Scientist: How does an antibody grip a small protein whose exposed patch mixes aromatic and aliphatic side chains with charges and bare backbone? The target is a ferredoxin from the TACK group of archaea, and the binder is an Fv, numbered sequentially along each chain.

Target: MVSYNIIVDRRLCKGCSICVEVCPRKALKMNGVCKETGYPNPVLTGECVGCRLCMWFCPDQAIAVEKVTR

Starting binder: VH: QVQLQESGPGLVKPSETLSVTCTVSGGSISDGDYLWGWIRQPPGKGLEWIGSIFNTRHTFYNPSLKSRVTISVDTSKNQFSLKLSSVTAADTAVYYCARLTRRIIRGPRGRAAIFIDHWGQGTLVTVSS VL: DIQMTQSPSTLSASVGDSVTITCRASQSVIDQVAWYQQKPGKAPKLLIYKASNLQSGVPSRFSGSGSGTEFTLTISSLQPDDFATYYCQQTYGGLFTFGQGTKLEIK

Colleague: It must cover the greasy parts while giving buried polar groups partners. Here heavy-chain L35, F54, F60 and I114 and light-chain F96 gather around the target's helical L53, W56 and F57, while CDR-H3 reaches the loop from P59 to Q61. All the structures and binding outcomes are predictions, with no measured affinities behind them.

Scientist: The starting design is our template. How does swapping R to Y at heavy-chain position 102, with F to G at light-chain 96, change binding?

Colleague: It sharply erodes predicted binding. R102 lies against target W56 and hydrogen-bonds to the backbone of M55 and W56, while F96 covers F57. The variant has no reliable pose. Tyrosine probably cannot reproduce those bonds and glycine leaves a gap, but either could be responsible.

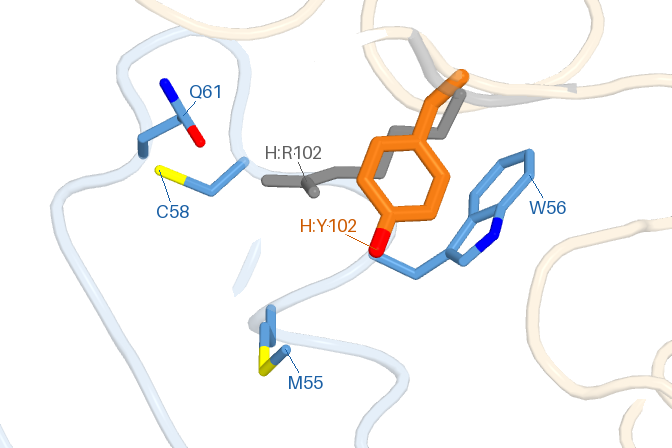
Heavy-chain R102Y overlaid on the template's pose near target M55 and W56, with the old side chain gray, the new one orange and target residues blue. In every panel, a dashed line is a polar contact in that particular model; some don't hold up in repeat predictions, and the text doesn't count them.

Scientist: Would you order T to M at heavy-chain 56 with H to I at heavy-chain 58?

Colleague: No, predicted binding drops. T56 touches target C51, and H58 rests against P24 and L53. The variant's placement is uncertain, so I can only infer that extra grease is no substitute for shape here.

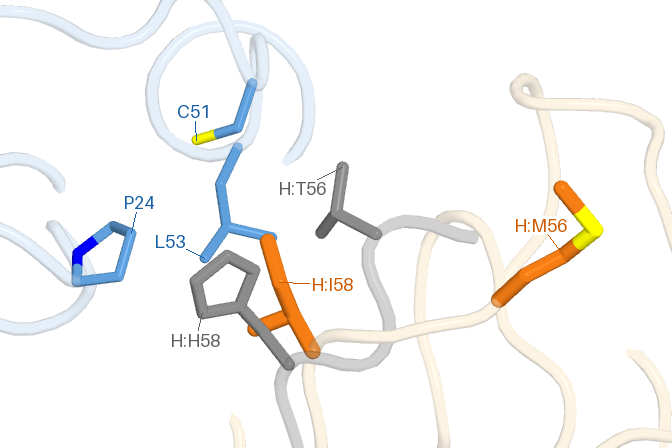
Heavy-chain T56M and H58I beside target P24, C51 and L53.

Scientist: What is the net effect of G to Y at heavy-chain 110 and A to T at heavy-chain 112?

Colleague: A large predicted loss. Both template residues hydrogen-bond through their backbones, G110 to target Q61 and A112 to P59. No trustworthy pose emerges, and larger side chains may prevent that close approach.

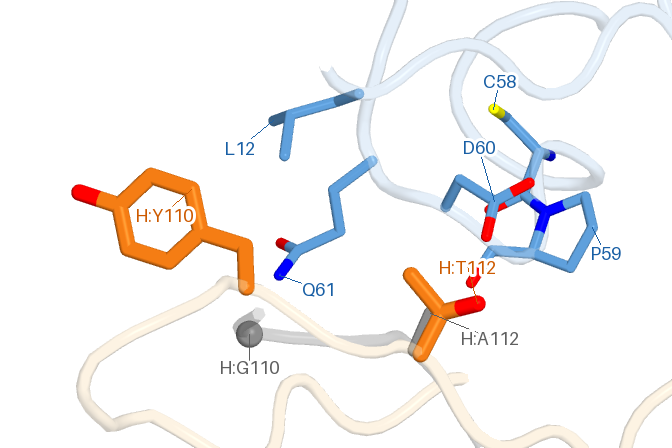
Heavy-chain G110Y and A112T overlaid on the template's pose near target P59 and Q61.

Scientist: What do you anticipate from A to F at heavy-chain 112 and Q to W at light-chain 32?

Colleague: A steep predicted decline. Both positions meet target P59, and the variant cannot be placed with confidence. Aromatic rings often stack well against proline, but there may be too little room.

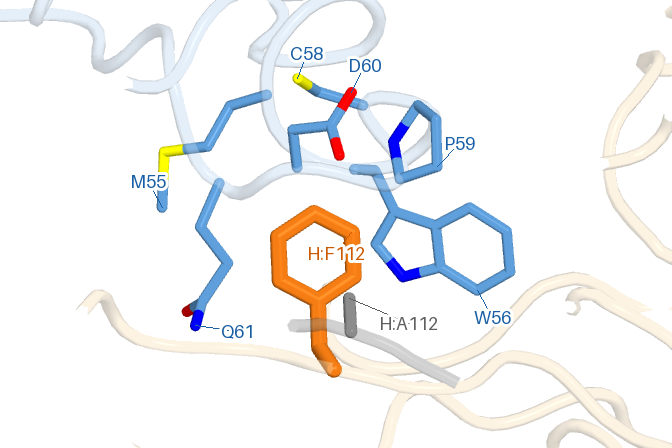
Heavy-chain A112F overlaid on the template's pose near target P59 and Q61.

Scientist: How do D to Y at heavy-chain 33 and F to L at light-chain 96 affect binding?

Colleague: They erode it in the prediction. Position 33 keeps its backbone hydrogen bond to target W56, but L96 lacks the steady contact F96 has with F57. Heavy-chain A112 gains Q61, and T56 loses C51. The missing aromatic contact is a plausible cause, though it is not isolated.

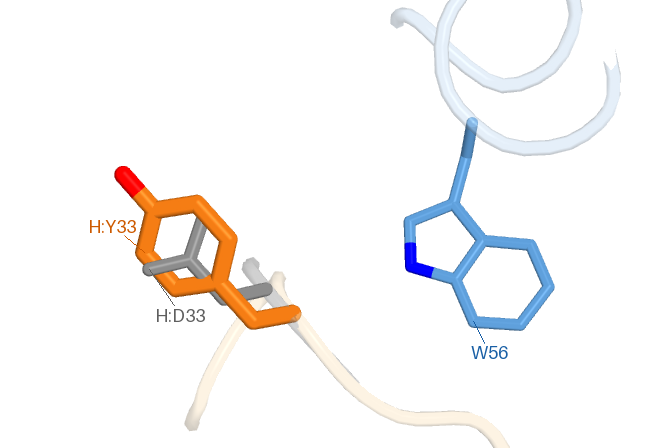
Heavy-chain D33Y beside target W56.

Scientist: Is R to Y at heavy-chain 111 better or worse than the template?

Colleague: Far worse, as computed. R111 forms a salt bridge with target D60, which tyrosine cannot do, and the variant finds no dependable pose. This lone swap suggests that arginine's charge or flexible reach matters here.

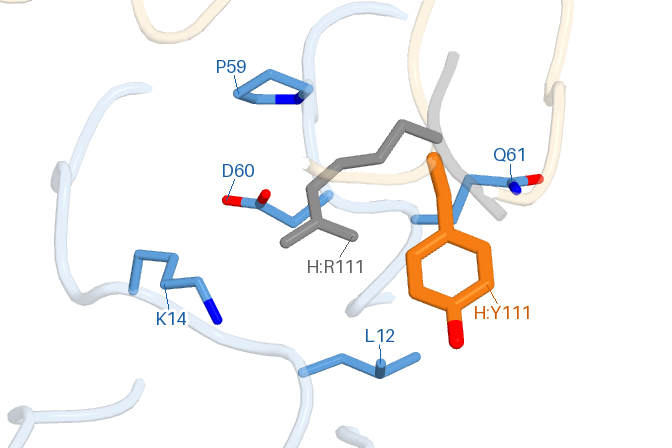
Heavy-chain R111Y overlaid on the template's pose near target D60 and Q61.

Scientist: What is the net effect of Y to L at heavy-chain 34?

Colleague: Essentially none is predicted. Either residue only grazes target W56, which may explain the tolerance, although heavy-chain L35 loses F57 and T56 loses C51. The template stays.

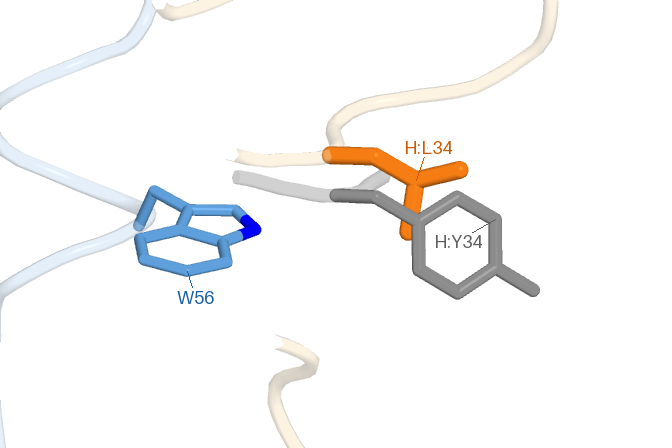
Heavy-chain Y34L near target W56.

Scientist: What would you expect from L to R at heavy-chain 100 and G to I at light-chain 94?

Colleague: A predicted decline. Where G94 only brushes target F57, I94 meets E21, V22 and F57, but light-chain F96 loses its hold on F57. R100, like the leucine, skims W56, and it also brushes F57. Isoleucine may displace its neighbor, or the new charge may sit badly near those rings.

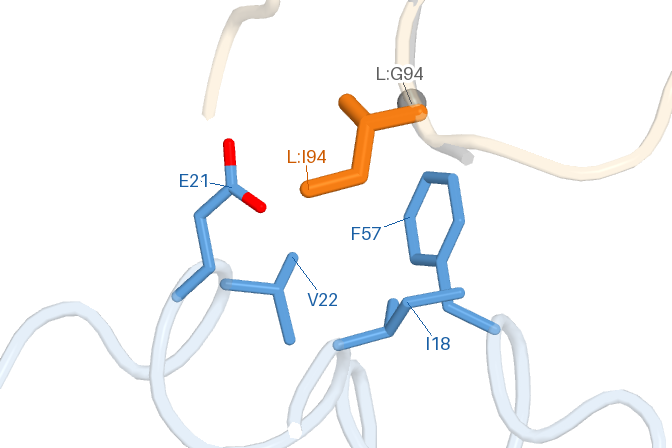
Light-chain G94I beside target E21, V22 and F57.

Scientist: What do G to N at heavy-chain 32 and F to W at heavy-chain 54 do?

Colleague: They greatly erode predicted binding. G32 lightly contacts target R52 and W56, while F54 lies against L53 and W56. Both swaps add bulk near W56, but with the new pose unresolved I cannot assign the cause.

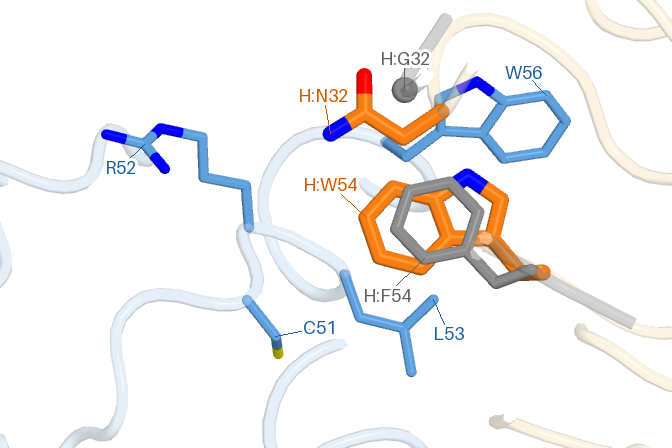
Heavy-chain G32N and F54W near target R52, L53 and W56.

Scientist: Is L to N at heavy-chain 35 worth ordering?

Colleague: No, modelled binding drops. Leucine nestles against target W56 and F57, whereas asparagine hardly reaches W56. Heavy-chain F54 gains F57 and N55 bonds to the C51 backbone, but D33 loses its bond to W56 and T56 loses C51. A polar amide seems a poor partner for these rings.

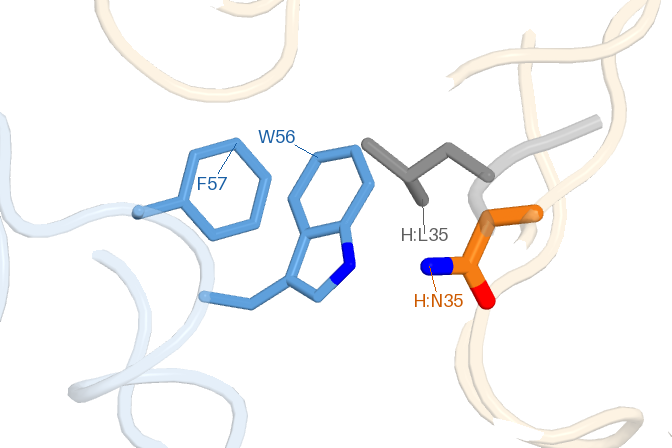
Heavy-chain L35N beside target W56 and F57.

Scientist: And the net effect of R to E at heavy-chain 57 with Y to F at light-chain 92?

Colleague: A predicted net gain, so this becomes the template. F92 keeps tyrosine's contact with target I18 and adds C16, perhaps fitting this nonpolar spot better without the hydroxyl. Position 57 has no steady contact either way, though its charge reversal could act at a distance. Heavy-chain R111 gains a backbone bond with P59 and contact with Q61, and A112 settles against P59, while G110 loses its bond to Q61 and T56 loses C51.

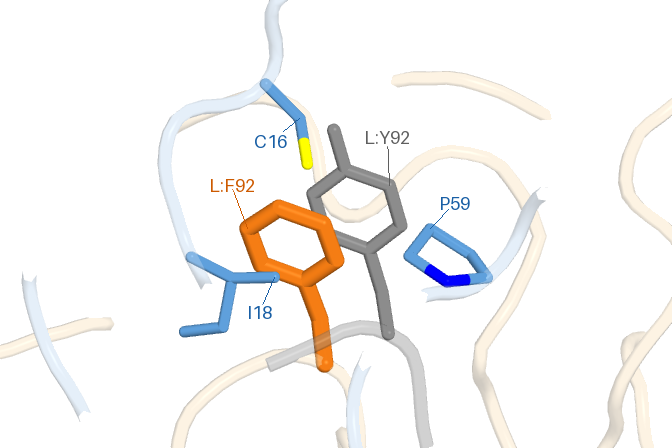
Light-chain Y92F beside target C16, I18 and P59.

Scientist: What do you anticipate from R to L at heavy-chain 109 and G to P at light-chain 94?

Colleague: A predicted improvement, and both carry forward. P94 reaches beyond glycine to target E21, V22 and F57, as isoleucine does, but light-chain F96 keeps F57. Its compact ring may fill the space without crowding. L109 brushes K14, where arginine has no steady contact, and might relieve charge repulsion, so either swap could help. Heavy-chain T56 regains C51 as H58 leaves it, R111 rests against D60, and A112 eases off P59.

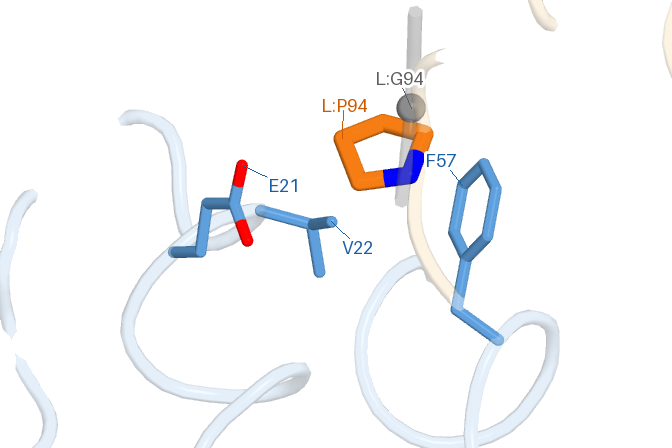
Light-chain G94P beside target E21, V22 and F57.

Scientist: How does I to R at light-chain 30 change binding?

Colleague: It boosts predicted binding and gives us a new template. I30 touches target P59, whereas R30 lies along K14 and forms a salt bridge with D60. Heavy-chain A112 also closes on P59 again. The gain belongs to this swap, probably through pairing with the acid.

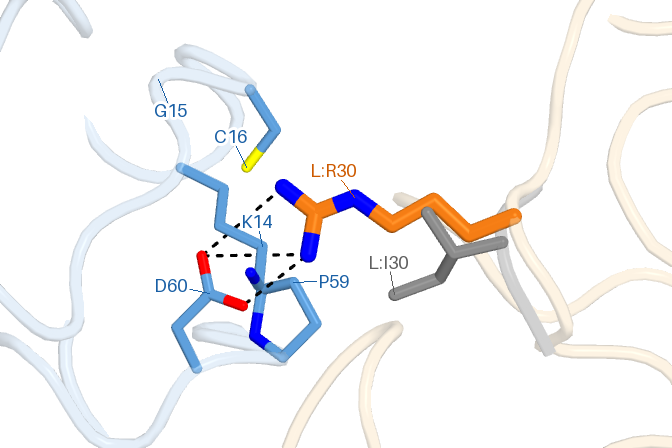
Light-chain I30R beside target K14, P59 and D60.

Scientist: Would you order R to V at heavy-chain 102 with A to F at heavy-chain 112?

Colleague: No, predicted binding is far worse. V102 still touches target M55 and W56 but cannot make arginine's hydrogen bonds. F112 gives up the backbone bond with P59 and meets Q61, I63 and A64 as the pose shifts. Heavy-chain D33 trades its W56 bond for a salt bridge with R52, L35 loses F57, and T56 loses C51. The new contacts apparently cannot replace the original fit.

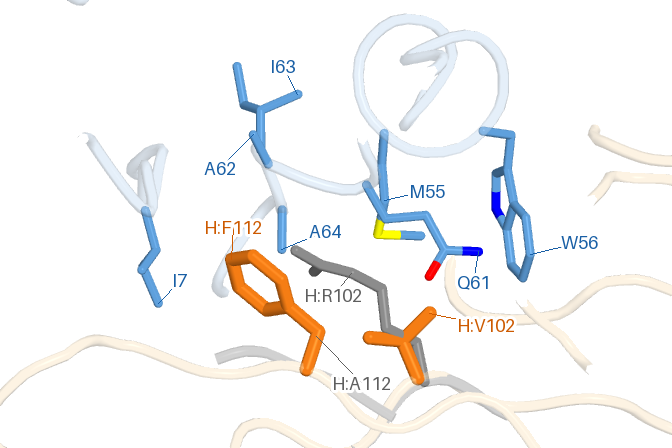
Heavy-chain R102V and A112F near target M55, W56, Q61, I63 and A64, with the template overlaid on the variant's pose.

Scientist: What is the net effect of F to W at heavy-chain 54 alone?

Colleague: No real change is predicted, so the template stays. Tryptophan keeps the contacts with target L53 and W56 and adds a hydrogen bond to the C51 backbone. Heavy-chain R111 bonds to Q61, but L35 loses F57 and T56 loses C51, perhaps cancelling the benefit. This points to asparagine at 32, or the combination, for the earlier loss, although the template differs.

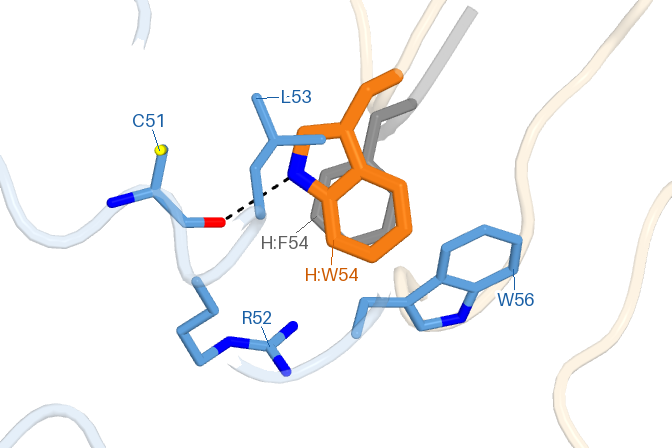
Heavy-chain F54W beside target C51, L53 and W56.

Scientist: Which design is best overall?

Colleague: The one with heavy-chain E57 and L109 and light-chain R30, F92 and P94. It has a confidently modelled interface and is predicted to bind far better than the start.

Final binder: VH: QVQLQESGPGLVKPSETLSVTCTVSGGSISDGDYLWGWIRQPPGKGLEWIGSIFNTEHTFYNPSLKSRVTISVDTSKNQFSLKLSSVTAADTAVYYCARLTRRIIRGPLGRAAIFIDHWGQGTLVTVSS VL: DIQMTQSPSTLSASVGDSVTITCRASQSVRDQVAWYQQKPGKAPKLLIYKASNLQSGVPSRFSGSGSGTEFTLTISSLQPDDFATYYCQQTFGPLFTFGQGTKLEIK

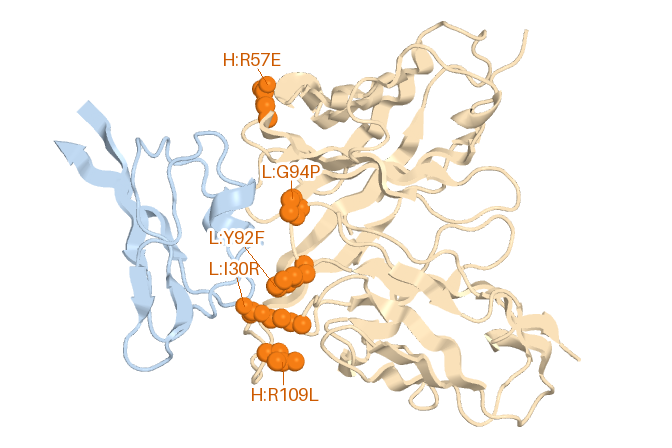
The final complex, with the target pale blue, the binder pale orange and side chains that differ from the start as orange spheres.

Scientist: So what does this target want from a binder?

Colleague: The predictions favor nonpolar cover for target L53, W56 and F57, with leucine at heavy-chain 35, an aromatic at heavy-chain 54 and phenylalanine at light-chain 96. They favor arginines at heavy-chain 111 and light-chain 30 beside target D60. On evidence from paired swaps, they also favor heavy-chain R102 bonding to the target backbone, a small residue at heavy-chain 112, and light-chain F92 and P94 against the target's I18 and V22 region.

They argue against bulk where CDR-H3 meets the P59 loop, a polar side chain at heavy-chain 35, and replacing heavy-chain R102 or R111 with the uncharged residues tried. Added contacts appear most useful when the existing fit around target W56, F57 and P59 survives.